Designing a minibinder against Cmr5

A tyrosine stands out on one helix of the target, offering a binder both an aromatic ring to lean on and a hydroxyl for hydrogen bonding. The target is the CRISPR type III-B/RAMP module-associated protein Cmr5 from Bacillota, and the binder is a helical protein of 65 residues.

Target sequence: MKITIEMSEVAYEIAKKVYSGKHTRTEGKIEINKITGMNEGSAQAFITIFLAMMNGEVYKRAFNNETNRLLFERIKRDFGNEYYIKALDAAQQHVYYYSTLDKGNLVGLQSIINEMRS

Starting binder: QIEQVKKQLKEVEDMMSQAMAASPAELKQMYSAGGVSNEDEYFDELESMQSKLEEELMRLEQQQQ

In silico complex, binder last:
């Protein structure tokens, strides 16, 4: 089984409940796992990354770029331009962080950030 | 060559999506087979593979012009 973009949409809606205070992080993790089948470690990471994006803070775990695009688009749709900019800033910090690891450069994510800021 | 790199990149992205849906036992089998000791190291290794393939793709596309 693999996580589809539709399952990531559901995870995003649940992460919003954590952001609003309707769920704790643990409640959100369990609900994502129950509804989507995403494992708890990945569900926890999804919530952590979403909250970092909402605060413009660096995060340190990867998503594929389809999921990155989803999060940026949905944050803009639901929270507006201020939070969209914060989410792109968080991703830029992730790109910078990753470049310090000498494991490669995230040119794909950098390209998405550049595209979306234009 | 470009198409081969694109196919490999898709395979890595699928591996990431599969790892996200894996049970704890399956995930342990995946990262152990990958030669790492935990989930975080496995996702980091997948991100490294993705990043290197993306760099190779960019290099090849620049050569094509």
């Amino acid at each position: 089984m693999k996580i589809t973009i539709e399952m990531s949409e559901v995870a995003y809606e649940i992460a919003k409940k954590v952001y609003s205070g309707k769920h704790t992080r643990t409640e959100g993790k369990i609900e994502i796992n129950k509804i989507t089948g995403m494992n708890e470690g990945s569900a926890q990471a999804f919530i952590t990354i979403f909250l970092a994006m909402m605060n413009g803070e660096v995060y340190k775990r990867a998503f594929n770029n389809e999921t990155n695009r989803l999060l940026f688009e949905r944050i803009k749709r639901d929270f507006g331009n201020e939070y969209y900019i914060k989410a792109l800033d968080a991703a830029q910090q992730h790109v910078y962080y990753y470049s310090t690891l000498d494991k490669g450069n995230l040119v794909g994510l950098q390209s998405i950030i550049n595209e979306m800021r234009s | 060559q470009i198409e081969q790199v694109k196919k490999q990149l898709k395979e890595v992205e699928d591996m990431m999506s599969q790892a996200m849906a894996a049970s704890p036992a399956e995930l342990k089998q995946m990262y152990s087979a990958g030669g790492v000791s935990n989930e975080d190291e496995y996702f980091d290794e997948l991100e490294s593979m993705q990043s290197k393939l993306e760099e190779e793709l960019m290099r090849l596309e620049q050569q094509q012009q």

All structures here are computed, and each reported effect reflects a prediction model's rating of the interface, not a measurement.

At the start, the binder's first helix lies against the target's N-terminus, Asn39 and Asn64. Its third helix runs past target Tyr98 and the loop from Lys103 to Leu106. Every edit is made in the binder, on the incumbent, meaning the best design so far.

Trial 1. Q: What happens when Ser51 goes to Phe and Glu55 to Asp, both in the third helix? A: The predicted loss is large, and the binder can no longer be placed reliably. In the incumbent, Ser51 sits against target Gly104, while Glu55 touches target Val107 and hydrogen-bonds to the Asn105 backbone. A ring may not fit so close to the loop, and Asp may fall short, but the effects cannot be separated.

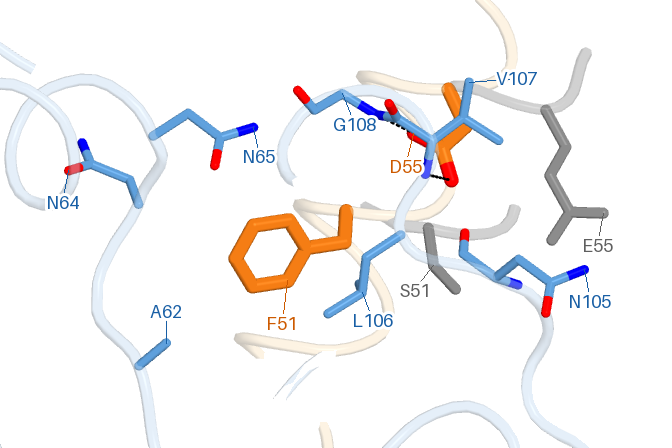
Ser51 to Phe and Glu55 to Asp near target Asn105 and Val107, with old side chains gray, new ones orange and target residues blue. Throughout, dashed lines are the polar contacts of just the one model drawn; the description keeps to bonds found in a majority of the models.

Trial 2. Q: How about Ala22 to Val, in the loop after the first helix, with Phe43 to Gly and Ser51 to Trp in the third? A: A large predicted loss follows, with no dependable pose. Gly removes the ring that rests on target Arg61 and tends to weaken helices. Trp may also crowd target Gly104, though these remain guesses from the incumbent's structure.

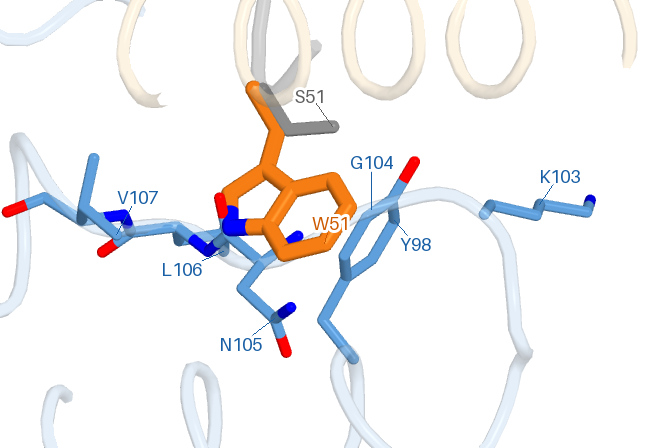
Ser51 to Trp, overlaid on the earlier design's pose, near target Lys103, Gly104 and Asn105.

Trial 3. Q: What comes of Lys10 to Trp in the first helix, plus Phe43 to Arg and Ser48 to Glu in the third? A: They bring a large predicted loss and leave the binder's placement uncertain. Replacing Lys10 removes a like charge near target Lys2, but Arg43 could introduce another beside target Arg61. Glu48 may be too long to copy serine's hydrogen bond to the target's Lys103 backbone.

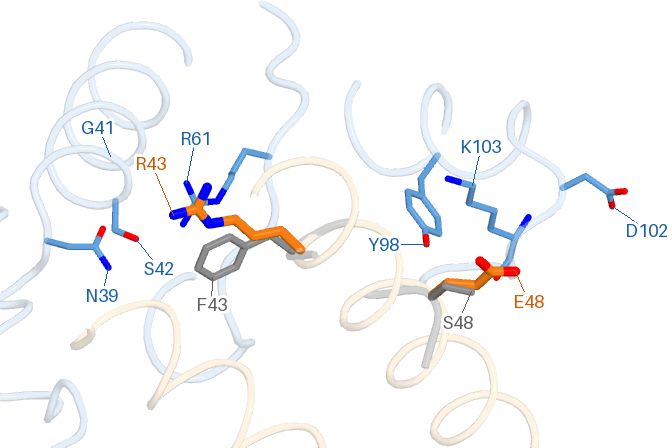
Phe43 to Arg and Ser48 to Glu, overlaid on the earlier pose, near target Arg61, Tyr98 and Lys103.

Trial 4. Q: Does changing loop residue Ala22 to Leu and third-helix Glu47 to Arg help? A: No, it is a predicted loss. Leu22 keeps the backbone hydrogen bond to target Asn39. Arg47, like Glu, lies against target Ala62, Tyr98 and Leu106 and hydrogen-bonds to His94. Elsewhere, some packing on target Lys2 and Lys103 disappears. The charge reversal may suit this basic region poorly, but the edited residues' contacts do not explain the result.

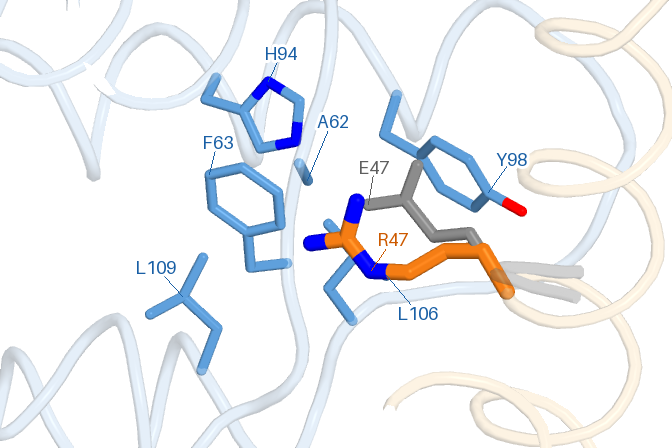
Glu47 to Arg among target Ala62, His94, Tyr98 and Leu106.

Trial 5. Q: What if the third helix takes Ser51 to Leu and Met58 to Trp? A: The outcome is a large predicted loss, without a trustworthy pose. Leu adds bulk where serine meets target Gly104, and Trp replaces a flexible chain on target Val107. Crowding at position 51 would fit the Phe and Trp variants too, although each comes with other edits.

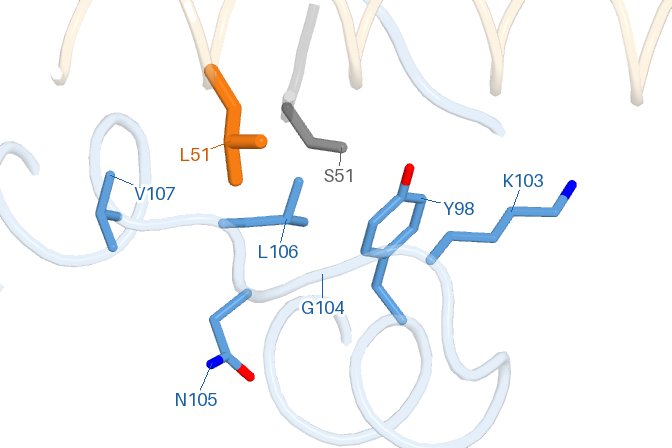
Ser51 to Leu beside the target stretch from Lys103 to Val107.

Trial 6. Q: How do Gln18 to Glu and Ala21 to Val in the first helix fare with Lys52 to Val in the third? A: Together they give a predicted loss. Glu18 still leans on target Lys2, without forming a salt bridge, and Val21 keeps alanine's contacts with target Met1, Lys2 and Ile3. Val52 hardly reaches target Lys103, and binder Asp44 stops packing there. No single cause is evident.

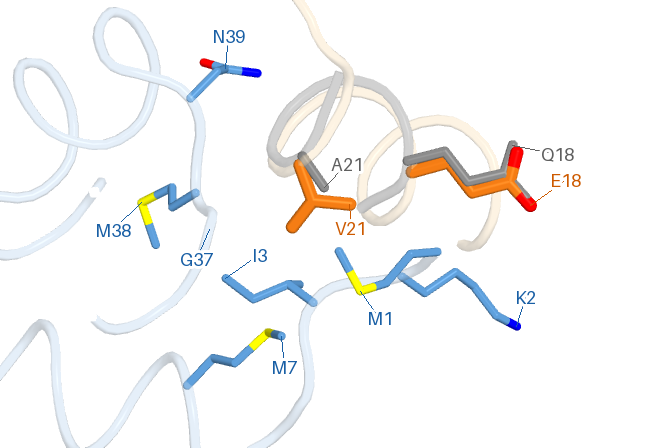
Ala21 to Val and Gln18 to Glu near target Met1, Lys2 and Ile3.

Trial 7. Q: What is the effect of Asp14 to Gln and Ser17 to Ala in the first helix? A: This pair is a predicted loss. Neutral Gln14 gives up the salt bridge to target Lys2. Ala17 touches target Ile3, but the hydrogen bonds to the target's Ile3 backbone and Asn64 are gone. These polar links probably help hold the helix beside the target's N-terminus.

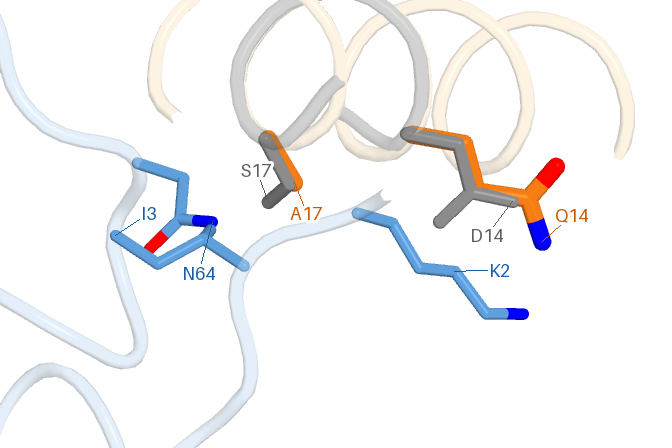
Ser17 to Ala and Asp14 to Gln with target Lys2, Ile3 and Asn64.

Trial 8. Q: And Glu39 to Val, Ser48 to Thr and Glu55 to Ile, all in the third helix? A: The prediction is a loss. Val39 cannot form the salt bridge to target Arg61, and Ile55 keeps target Val107 but lets go of Asn105. Thr48 still hydrogen-bonds to target Tyr98 and Lys103, yet packing on Lys103 and Gly104 fades. All the new residues are beta-branched, which may also strain the helix.

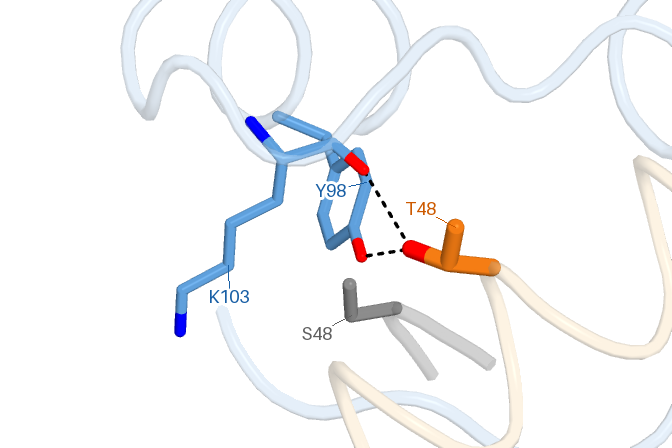
Ser48 to Thr with target Tyr98 and Lys103.

Trial 9. Q: What follows from Glu47 to Tyr and Gln50 to Met in the third helix? A: A predicted gain, and both edits enter the incumbent. Tyr47 keeps the contacts with target Ala62, Tyr98 and Leu106 and the hydrogen bond to His94. Its ring plausibly suits these largely nonpolar neighbours better than a carboxylate does. Met50 only grazes target Leu106, though its share is not isolated. The gain comes despite lost salt bridges to target Arg61 and Lys103.

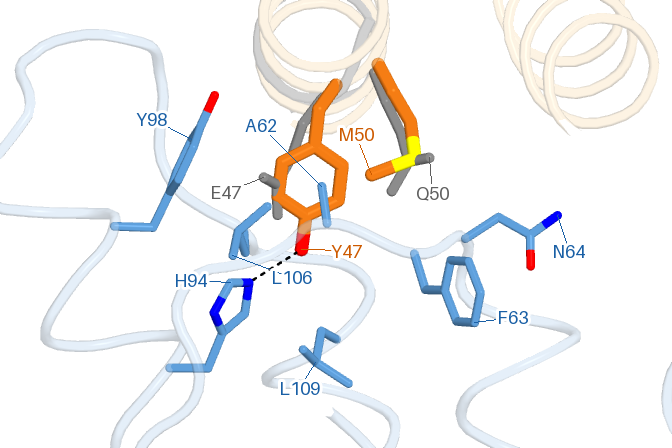
Glu47 to Tyr and Gln50 to Met near target Ala62, His94, Tyr98 and Leu106.

Trial 10. Q: Where do Gln18 to Lys, Ala21 to Val and Tyr47 to Phe lead? A: To a predicted loss. Lys18 and Val21 retain their contacts at the target's N-terminus. Phe47 picks up target Phe63 but loses Leu106 and, lacking a hydroxyl, the bond to His94. That suggests the hydroxyl matters, although Val21, or a positive charge beside target Lys2, could also contribute.

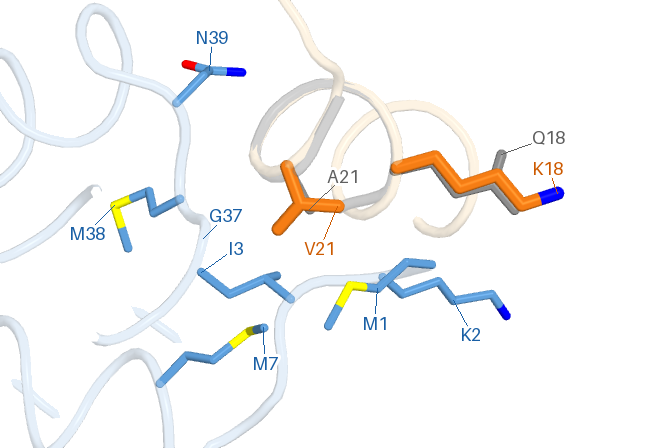
Ala21 to Val and Gln18 to Lys beside target Met1, Lys2 and Ile3.

Trial 11. Q: How does the design respond to Ala21 to Ser and Tyr47 to Met? A: It shows a predicted loss. Ser21 adds a hydrogen bond to the target's Met1 backbone, but binder Ser17 loses its backbone bond to target Ile3. Met47 stays against target Ala62 and Tyr98 while giving up Leu106 and His94, so it seems an incomplete substitute for tyrosine.

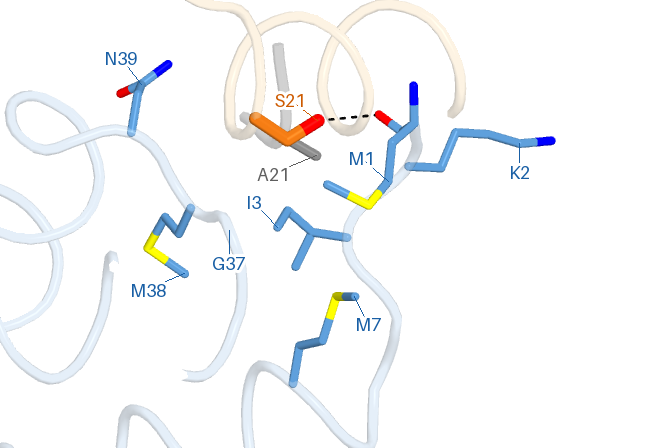
Ala21 to Ser near target Met1, Lys2 and Ile3.

Trial 12. Q: What about Gln18 to Trp and Ala21 to Tyr, with Asp44 to Gln in the third helix? A: The combination yields a predicted loss. Trp18 trades packing on target Lys2 for a hydrogen bond to the Met1 backbone. Tyr21 leaves target Met1 and Lys2, keeps Ile3 and reaches Met7, Thr36, Gly37 and Met38. Position 44 remains peripheral. Binder Ser17 loses its hold on target Lys2 and Ile3, perhaps because the rings displace the N-terminus.

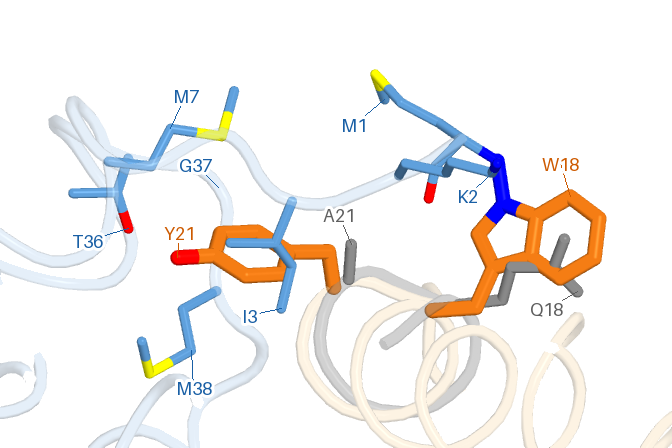
Ala21 to Tyr and Gln18 to Trp near target Met1, Ile3, Met7 and Met38.

Trial 13. Q: Is anything won by Ser17 to Asn, Ala21 to Ile and Tyr47 to Leu? A: No, a loss is predicted. Asn17 bonds to target Asn64 instead of the Ile3 backbone, and Ile21 exchanges the target's first residues for Met7. The salt bridge from binder Asp14 to target Lys2 also goes. Leu47 preserves tyrosine's packing partners but cannot hydrogen-bond to target His94. Either patch could be responsible.

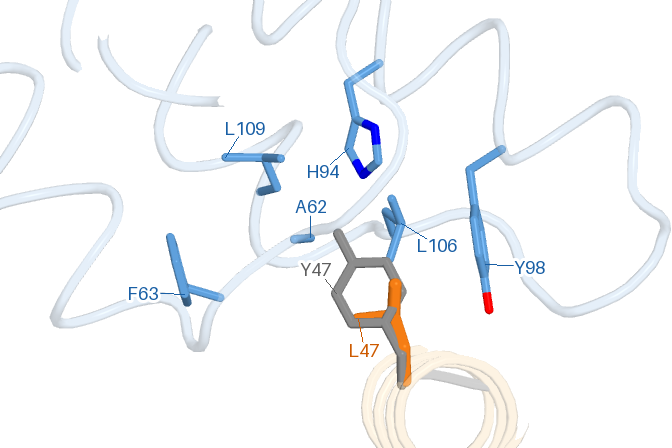
Tyr47 to Leu among target Ala62, His94, Tyr98 and Leu106.

Trial 14. Q: What do Ala19 to Gly and Met20 to Tyr in the first helix do alongside Lys52 to Val? A: They produce a predicted gain, and all three are carried forward. Tyr20 retains methionine's packing on target Ile3, Ser42 and Phe63, and now also touches Asn64 and hydrogen-bonds to its backbone. Both Gly19 and Tyr20 keep their backbone bonds to target Asn39, while Val52 merely brushes target Lys103 and Gly104. Tyrosine's extra reach is a plausible explanation, but it is not tested alone.

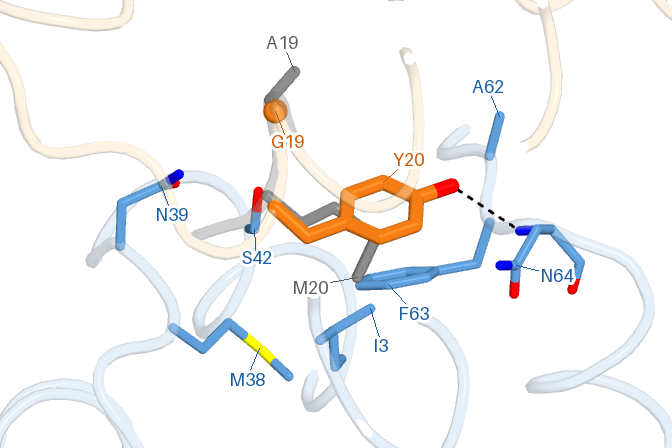
Met20 to Tyr and Ala19 to Gly with target Ile3, Asn39, Phe63 and Asn64.

Trial 15. Q: How do Gly19 to Ser and Ala21 to Ile work with Leu27 to Trp in the second helix? A: The result is a large predicted loss. Ser19 and Ile21 keep their predecessors' contacts, while Trp27 largely loses leucine's packing on target Asn39. Binder Ser17 drops a hydrogen bond to the target's Ile3 backbone, and binder Gln18 leaves target Lys2. These modest shifts do not fully explain so large an effect.

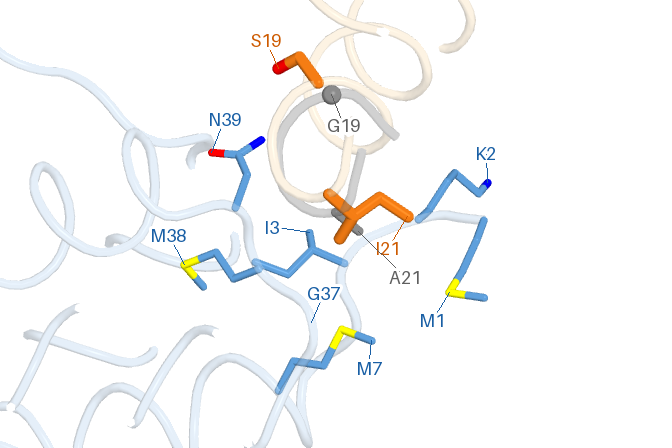
Ala21 to Ile and Gly19 to Ser near target Met1, Lys2 and Asn39.

Trial 16. Q: What results from Gln18 to Tyr, Ser51 to Glu and Glu55 to Tyr? A: There is a large predicted loss, and no reliable pose emerges. In the incumbent, Gln18 touches target Lys2, Ser51 hydrogen-bonds to the target's Lys103 backbone beside Gly104, and Glu55 bonds to target Asn105. Larger residues at 51 and 55 may disrupt that close polar fit.

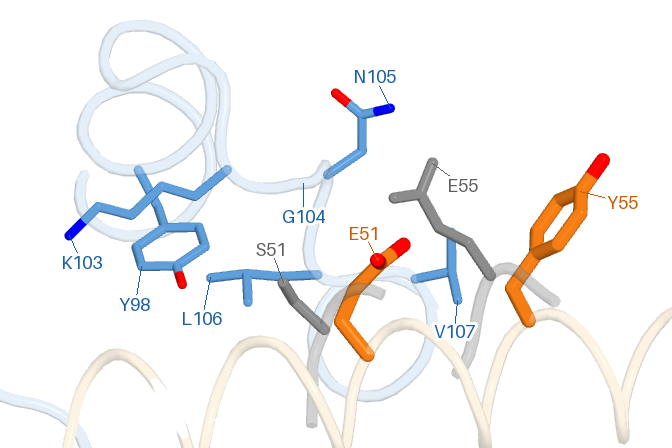
Ser51 to Glu and Glu55 to Tyr near target Lys103, Gly104, Asn105 and Val107.

The best design overall comes from trial 14 and is a large predicted gain over the start, with a confidently modelled interface. It carries Ala19 to Gly, Met20 to Tyr, Glu47 to Tyr, Gln50 to Met and Lys52 to Val.

Final binder: QIEQVKKQLKEVEDMMSQGYAASPAELKQMYSAGGVSNEDEYFDELYSMMSVLEEELMRLEQQQQ

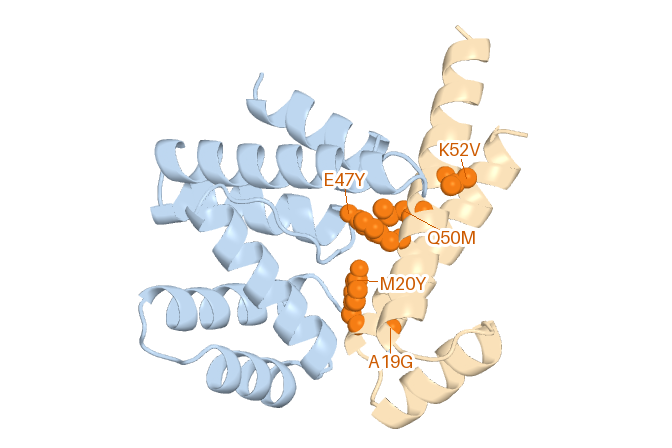
The final complex, with the target pale blue, the binder pale orange and side chains that differ from the start as orange spheres.

For this target, the predictions favor a ring with a hydrogen-bonding tip at binder positions 20 and 47. Tyr20 lies against target Ile3, Ser42 and Phe63 and bonds to the Asn64 backbone. Tyr47 lies against target Ala62, Tyr98 and Leu106 and bonds to His94. Designs with Phe, Met or Leu at 47 lack that bond and fare worse. Since every trial combines edits, these preferences are inferences.

Around the tyrosines, the predictions favor small or polar side chains facing the target's loops. Binder Asp14 pairs with target Lys2, binder Ser17 holds the target's Ile3 backbone, and binder Ser48, Ser51 and Glu55 bond along target Lys103 to Asn105. The binder's backbone at 19, 20 and 22 engages target Asn39, whereas the starting salt bridges to target Arg61 and Lys103 appear dispensable.

The predictions argue most clearly against enlarging binder Ser51, as every design that does so loses a reliable pose. They also favor leaving binder Ala21 alone: each replacement tried accompanies a predicted loss, even when it reaches more of the target.